# Fitting an antibody Fv to a charged, partly aromatic face of Holliday junction resolvase

This site on Holliday junction resolvase posed a mixed chemical problem. One helix presented tyrosines and aliphatic side chains among glutamates and basic residues, while a neighboring strand and loops added more charge. A binder had to cover the nonpolar patches and still find partners for the polar groups it shielded from water.

Target: MKLKIEIEGIPPSVNHAYRKRGNGYGMYMTATAREFKEYVHYLAVKAMRKAKWTRLPNDKSFYKMKVYFYFKNRRHPDPNNLLKILIDALEGVVFENDRNIDIETNSSITGENKTLVVFEK

Starting Fv: VH: EVQLVESGAEVKKPGSSVKVSCKASGYTFTDARIHWVRQAPGQGLEWMGGILPDFGKTYYAQKFQGRVTITADESTSTAYMELSSLRSEDTAVYYCARGRLTRPSKMDVWGQGTTVTVSS VL: QSALTQPASVSGSLGQSVTISCTGTSSDGGGLDGVSWYQQHPGKAPNLMIYESTRASGVSNRFSGSKSGNTASLTISGLQAEDEADYYCSSRATSLRLVFGGGTKLTVL

Computed backbone of the complex, before any changes:
Amino acid sequence: MKLKIEIEGIPPSVNHAYRKRGNGYGMYMTATAREFKEYVHYLAVKAMRKAKWTRLPNDKSFYKMKVYFYFKNRRHPDPNNLLKILIDALEGVVFENDRNIDIETNSSITGENKTLVVFEK
Amino acid sequence: EVQLVESGAEVKKPGSSVKVSCKASGYTFTDARIHWVRQAPGQGLEWMGGILPDFGKTYYAQKFQGRVTITADESTSTAYMELSSLRSEDTAVYYCARGRLTRPSKMDVWGQGTTVTVSS
Amino acid sequence: QSALTQPASVSGSLGQSVTISCTGTSSDGGGLDGVSWYQQHPGKAPNLMIYESTRASGVSNRFSGSKSGNTASLTISGLQAEDEADYYCSSRATSLRLVFGGGTKLTVL
């Protein structure tokens, strides 16, 4: 059984998703990152309803999460910096805890920024 | 035969509000977004905002933040755009457009447009 | 992506090709996403022609879209009289917000 979530664009990198607070203590999520999480949350819920997918439990199993990053050009962010916001957006929606998620990342340059996430169980 | 049908033309005085409706048919209303786009006479297209109908989640261009309210009614498959504190520069044609859920920038169906004239 | 720049006008003769550019302001590799092209005849609603490089249903193969760097291009080959219209690009400004280019008036000579 597979769940596919197609996302126009790529996640904001962790460097652009968080900023220091003006008092020098702690971090806050930027508006851009917050909008991305809201978008992904909405897409995930719609995809789960169509696939009749139940949230992956916090158990002893590992579930495969395949992430495909498609980049517009060679000036893309480091793919490793894109996963944090994506995982945060899906936690509590598609899966309960990322401890149960075995992540495989694939990247290519296609001329169009796009993200595809596939879960298998 | 996906269609978006907008309400009729309006003539308004400065300082008043206008509410334009956009009735969708031929598709499942909650499977897509509705965008609102305006065009002043002789000018280009300007994105005003949009809505995710089943969540009621709205997003507005900063220029219109505080003056525009976009809503949707799932039971009638109708979206609404209300613009308040009207000025003469708000004279324009107001379009609704369907954006695809996974491709929100792909506005594949457009209403015919609602002319709003603001004059004293 | 905060702004899109298009030429104000372009022209071409019947049977020739023209290209309309759409340039974004972002250079971080995440900009100019979800580029779409719209044709608008006078008094009519805009009509989707191209999403990224894919033609909308019923659109002639004379229309093509491409993207290189921070510039998207609409190319119209074999120009016909009915191609005379205003053309707009759009893209995502953020995940949820859109922006249009200023539009390009195409004149067919």

All structures and outcomes here came from computation rather than measurement. HC and LC mark the binder's heavy and light chains, each numbered sequentially rather than by an antibody scheme, and residues without a chain label belong to the target. Each variant was built on the best design so far, called the reference, and compared with it.

## 1. LC Asp28Asn/LC Leu96Asp

Given LC Asp28Asn/LC Leu96Asp, the model expected greatly diminished binding. LC Asp28 had no stable target contact, whereas LC Leu96, in CDR-L3, had rested against Glu35 and Tyr39. The variant could not be placed reliably. Replacing a nonpolar contact with a carboxylate beside Glu35 was the likelier problem, although the mutations were not separated. The starting design remained the reference.

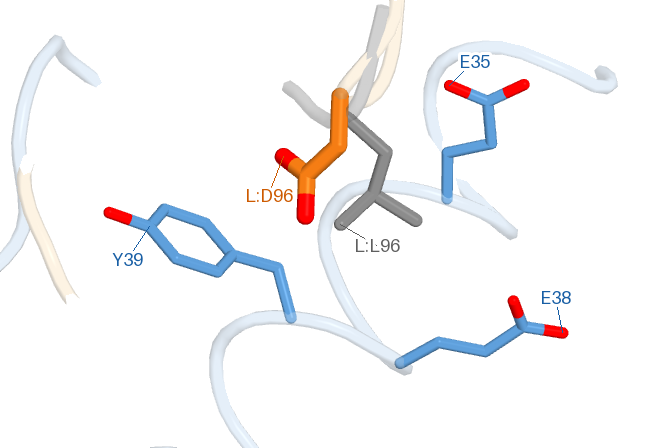
LC Leu96Asp laid onto the reference pose near Glu35, Glu38 and Tyr39, with the old side chain gray, the new one orange and target residues blue. In every panel, a dashed line is a polar contact in that particular model; the text counts only contacts that most of the models share.

## 2. HC Leu52Ile/LC Gly29Val/LC Thr94Ser

With HC Leu52Ile/LC Gly29Val/LC Thr94Ser in place, the binder was predicted to outperform the reference. HC Ile52 still lay against Tyr42, and LC Ser94 kept the hydrogen bond to Glu35. In CDR-L1, LC Gly29 had only grazed Lys72, but the valine settled against Pro12 and His16. That added packing plausibly helped, though no mutation could be credited alone. All three were carried forward.

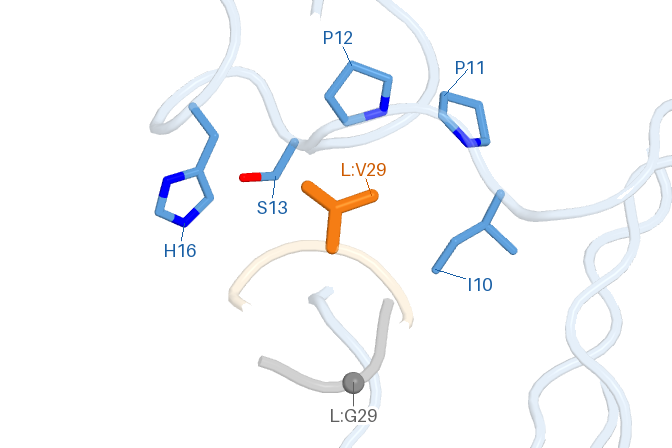
LC Gly29Val near Pro12, Ser13 and His16, with the earlier binder laid onto the new pose.

## 3. HC Thr58Ala

Introducing HC Thr58Ala left predicted affinity about the same. Neither side chain at this CDR-H2 position engaged the target consistently. Among the shifts nearby, HC Asp54 traded its salt bridge with Arg49 for contact with Tyr42, and HC Phe55 slipped off Val45. The gains and losses may have offset each other, and the reference kept its threonine.

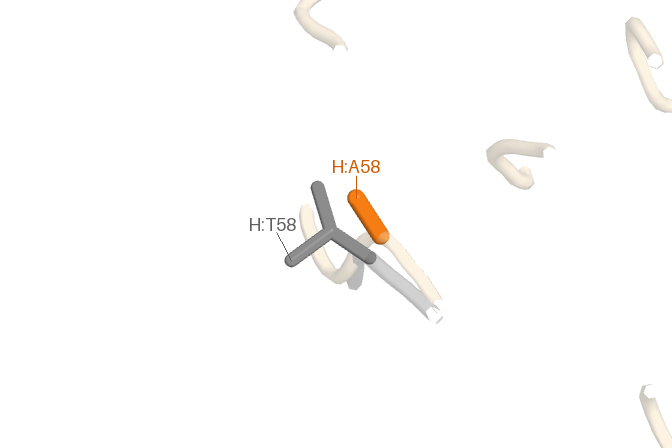
HC Thr58Ala, with no target residue near enough to draw.

## 4. HC Ile52Ala

Modeled engagement of the target by the HC Ile52Ala variant waned sharply. The isoleucine had supported the Tyr42 ring from CDR-H2, and with alanine no dependable binding geometry emerged. Since leucine and isoleucine had both reached that ring, a methyl group was probably too short to do the job. Isoleucine stayed.

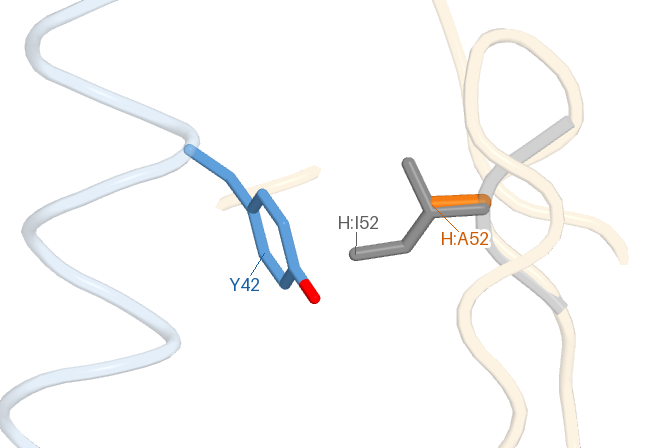
HC Ile52Ala beside Tyr42, overlaid on the reference pose.

## 5. HC Pro104Asp/LC Asp28Pro/LC Tyr51Leu

Modeling suggested that, upon HC Pro104Asp/LC Asp28Pro/LC Tyr51Leu, the binder lost much of its affinity. In the reference, HC Pro104 of CDR-H3 sat against Glu8 and Tyr39, LC Asp28 hydrogen-bonded to His16, and the framework residue LC Tyr51 hydrogen-bonded to Glu8.

With no trustworthy pose for the variant, the cause could only be inferred. Glu8 would have lost a hydroxyl partner and gained an acidic neighbor, and proline could not have replaced the aspartate's polar side chain. None of the mutations was kept.

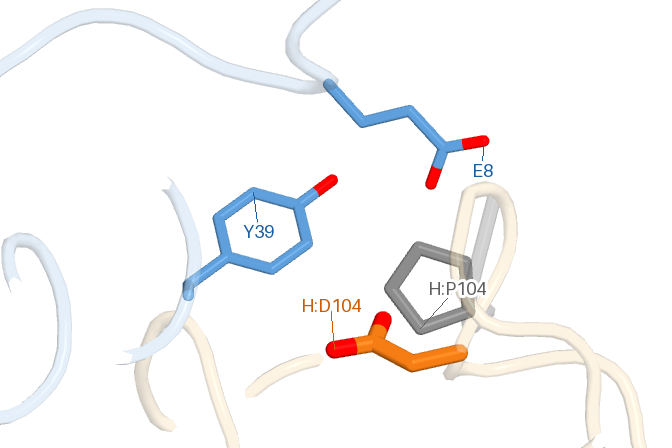
HC Pro104Asp with Glu8 and Tyr39.

## 6. HC Leu101Tyr

For HC Leu101Tyr, predicted binding went down steeply. This CDR-H3 leucine had nestled against Leu43 and Lys46, whose long side chain offers nonpolar surface below its charge. The variant found no convincing placement, perhaps because a longer, rigid ring with a polar tip did not fit that space. Leucine was retained.

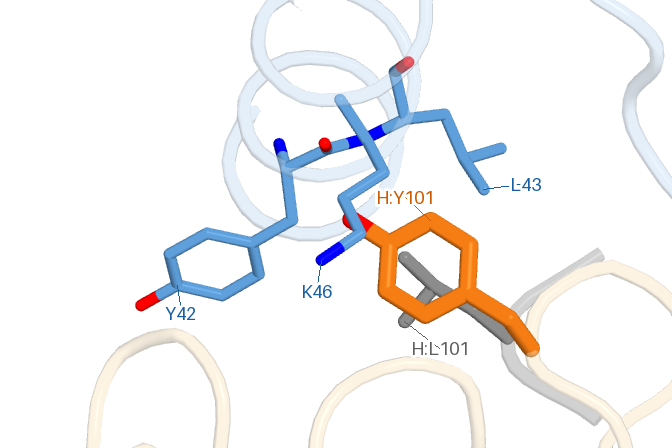
HC Leu101Tyr superimposed on the reference pose near Tyr42, Leu43 and Lys46.

## 7. LC Leu96Phe

Given LC Leu96Phe, binding was expected to be far weaker. The leucine had combined packing against Glu35 and Tyr39 with a backbone hydrogen bond to Glu35, and the variant's pose was uncertain. Hydrophobicity alone was apparently insufficient. Together with the earlier aspartate variant, this suggested a need for leucine's size and shape as well. The reference was unchanged.

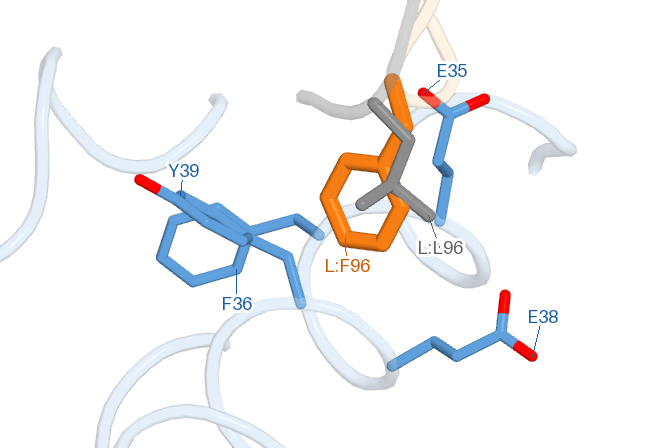
LC Leu96Phe on the reference pose, with Glu35, Phe36, Glu38 and Tyr39.

## 8. HC Arg100Gln/HC Thr102Ser/LC Asp33Asn

Introducing HC Arg100Gln/HC Thr102Ser/LC Asp33Asn lowered predicted affinity. HC position 100 had no lasting contact before or after. HC Ser102 kept the backbone hydrogen bond to Tyr39 but, lacking threonine's methyl, no longer leaned on Leu43. LC Asp33 had bonded to Asn113, while the asparagine bonded to Glu112 and the Asn113 backbone and touched Glu8.

Elsewhere, HC Pro104 and HC Ser105 lost interactions with Glu8, and LC Gly31 lost its backbone bond to Lys72. These losses may have outweighed the new contacts. The set was dropped.

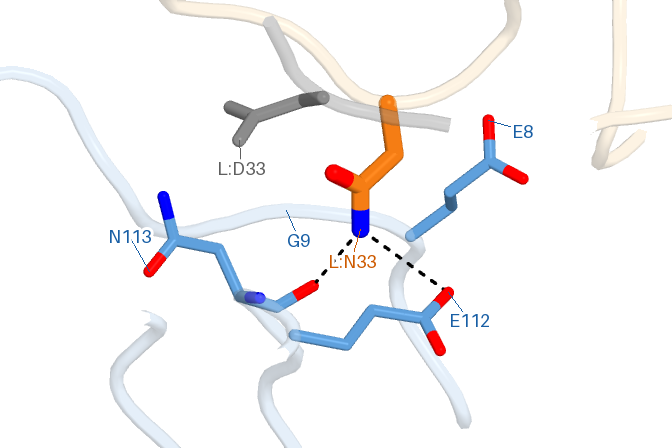
LC Asp33Asn among Glu8, Gly9, Glu112 and Asn113.

## 9. LC Ser94Lys

Predicted engagement by the LC Ser94Lys variant fell drastically. Serine, like threonine before it, had hydrogen-bonded to Glu35 from CDR-L3. Lysine could in principle have formed a salt bridge there, yet no well-defined complex resulted. A short hydroxyl side chain probably suited the spacing better than a long, flexible cation. Serine remained.

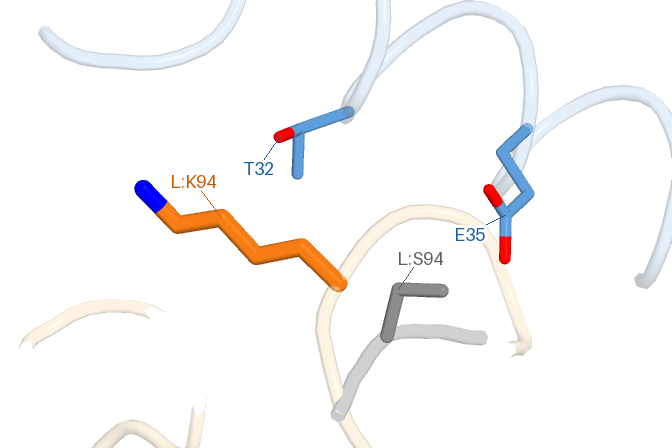
LC Ser94Lys laid onto the reference pose beside Thr32 and Glu35.

## 10. HC Gly99Ser

Modeling suggested that the binder gained affinity upon HC Gly99Ser. Neither residue held a direct contact with the target. LC Gly69 acquired a backbone hydrogen bond to Lys72, while HC Thr102 lost its bond to Tyr39 and LC Tyr51 its packing against Glu8. These contacts did not clearly explain the gain. Serine is less flexible than glycine and may have steadied the base of CDR-H3. This variant became the reference.

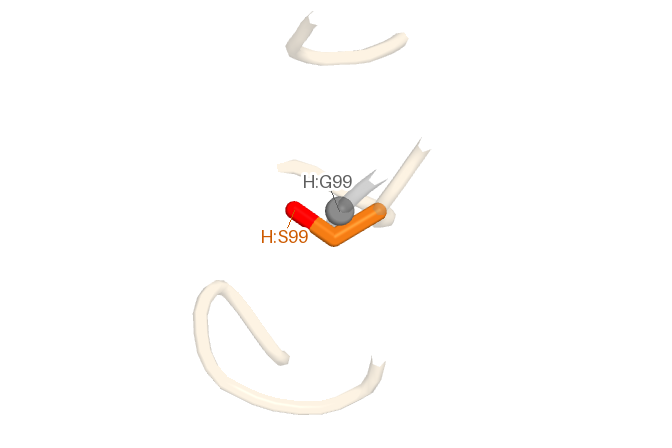
HC Gly99Ser, with no target residue within drawing range.

## 11. LC Ser95Phe

Upon LC Ser95Phe, the binder roughly retained its modeled affinity. The CDR-L3 serine had contacted Glu35 and Tyr39. Phenylalanine preserved this, including the backbone bond to Glu35, and also reached Pro12, Thr32 and Phe36, while the LC Gly69 bond to Lys72 disappeared. The position evidently had room for a ring, but broader contact brought no net benefit, so serine was kept.

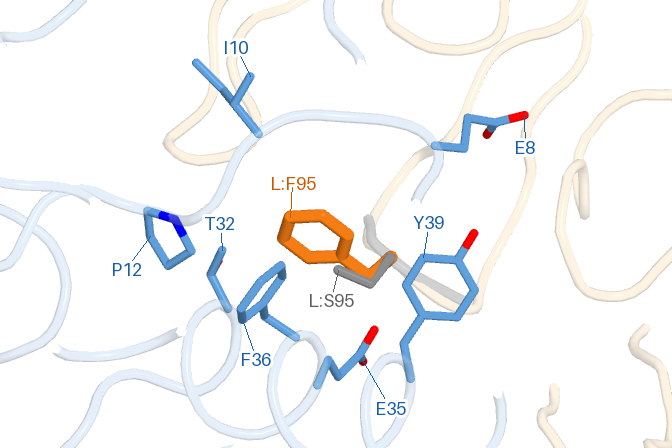
LC Ser95Phe with surrounding residues including Pro12, Thr32, Glu35, Phe36 and Tyr39.

## 12. HC Thr102Phe/LC Glu52Arg/LC Ser94Lys

For HC Thr102Phe/LC Glu52Arg/LC Ser94Lys, computed binding went far down. HC Thr102 had only brushed Glu6, Glu8, Tyr39 and Leu43. LC Glu52, in CDR-L2, had sat near the like-charged Glu112, and LC Ser94 had bonded to Glu35. No reliable pose was obtained.

Arginine might have relieved the repulsion, and phenylalanine might have crowded its neighbors. However, LC Ser94Lys had already been very damaging alone, so neither companion could be judged. All three were discarded.

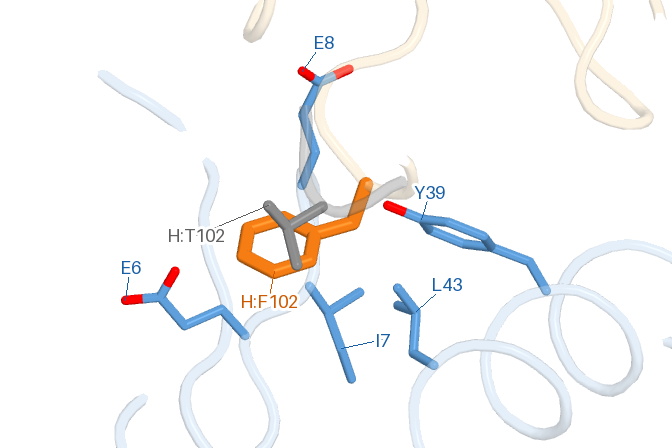
HC Thr102Phe overlaid on the reference pose near Glu6, Ile7, Glu8, Tyr39 and Leu43.

## 13. HC Arg33Met/LC Gly34Ile

Given HC Arg33Met/LC Gly34Ile, the model expected greatly improved binding. HC Arg33, in CDR-H1, had made only glancing contact with Tyr39, and methionine made none that persisted. In CDR-L1, isoleucine pressed against Glu8, which glycine had scarcely reached.

HC Tyr59 gained packing with Glu35 and a hydrogen bond to Tyr42, and HC Leu101 exchanged its Lys46 contact for a backbone bond to Tyr39. LC Gly69 and LC Ser95 each gave up an interaction. Filling space beside Glu8 and removing a charge with no acidic partner on the target could both have helped, but their shares were unresolved. Both mutations were carried forward.

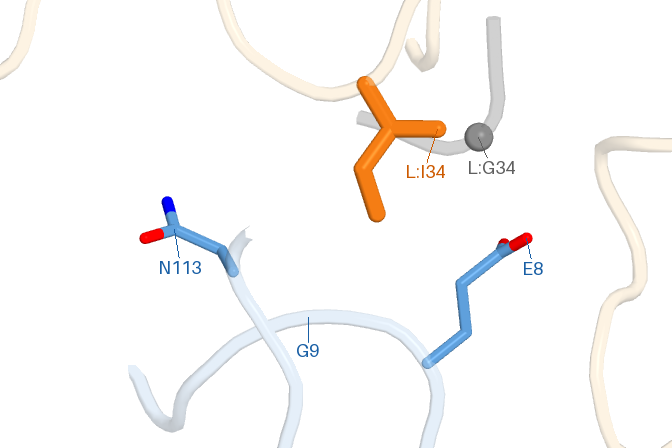
LC Gly34Ile with Glu8, Gly9 and Asn113.

## 14. HC Thr102Ile/HC Arg103Met/LC Ile34Leu

With HC Thr102Ile/HC Arg103Met/LC Ile34Leu in place, the binder was predicted to fall far short of the reference. HC Ile102 met Leu43 but lacked the backbone bond that threonine had made to Tyr39. HC Arg103 had lightly touched Glu6, Glu8 and Tyr39, whereas methionine only skimmed Glu8. LC Leu34 still lay against Glu8.

HC Leu101 also lost its backbone bond to Tyr39, and LC Arg92 its packing with Glu8. A looser hold on Tyr39 and less positive charge near the acidic strand were plausible causes, though neither was isolated. The mutations were not adopted.

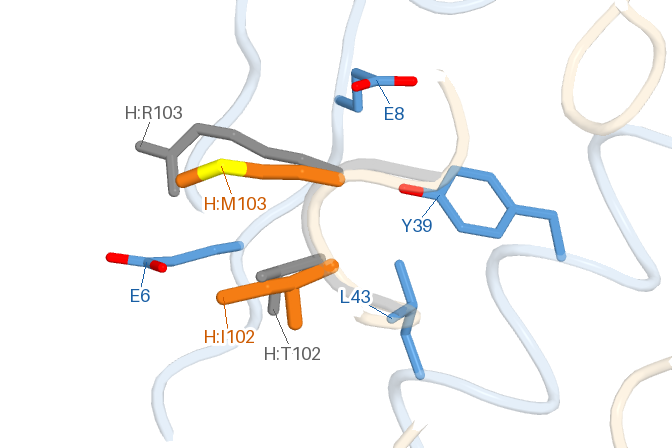
HC Thr102Ile/HC Arg103Met with Glu6, Glu8, Tyr39 and Leu43.

## What this target wanted from a binder

Variant 13 was the best overall, with far better predicted binding than the start. It carried HC Arg33Met/HC Leu52Ile/HC Gly99Ser and LC Gly29Val/LC Gly34Ile/LC Thr94Ser.

Final Fv: VH: EVQLVESGAEVKKPGSSVKVSCKASGYTFTDAMIHWVRQAPGQGLEWMGGIIPDFGKTYYAQKFQGRVTITADESTSTAYMELSSLRSEDTAVYYCARSRLTRPSKMDVWGQGTTVTVSS VL: QSALTQPASVSGSLGQSVTISCTGTSSDVGGLDIVSWYQQHPGKAPNLMIYESTRASGVSNRFSGSKSGNTASLTISGLQAEDEADYYCSSRASSLRLVFGGGTKLTVL

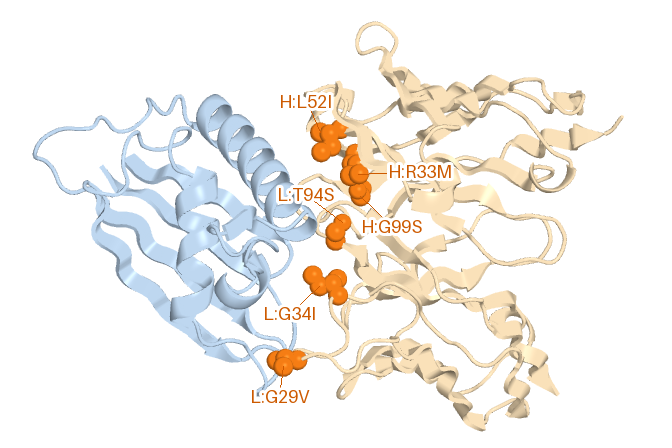
The whole final complex, with the target pale blue, the binder pale orange and side chains that differ from the start as orange spheres.

Along the helix, the predictions favored medium-sized aliphatic side chains: HC Ile52 against Tyr42, HC Leu101 against Tyr42 and Leu43, and LC Leu96 against Glu35 and Tyr39. HC Phe55 and HC Tyr59 added aromatic cover, and the CDR-H3 backbone bonded to Tyr39. Polar partners flanked this patch, with HC Asp31 and HC Asp54 facing the Lys46 and Arg49 region, and LC Ser94 and LC Arg97 holding Glu35.

At the strand, the favored design surrounded Glu8 with packing from HC Pro104 and LC Ile34 and hydrogen bonds from HC Ser105, LC Tyr51 and LC Arg92. CDR-L1 held the loop residues Lys72 and Asn113. Away from direct contact, serine was preferred to glycine at HC position 99.

The predictions argued most clearly against shrinking HC Ile52 to alanine, putting aromatic rings in place of HC Leu101 or LC Leu96, and replacing LC Ser94 with lysine. On weaker evidence from combined mutations, they also disfavored new carboxylates beside Glu8 or Glu35 and replacements for HC Thr102.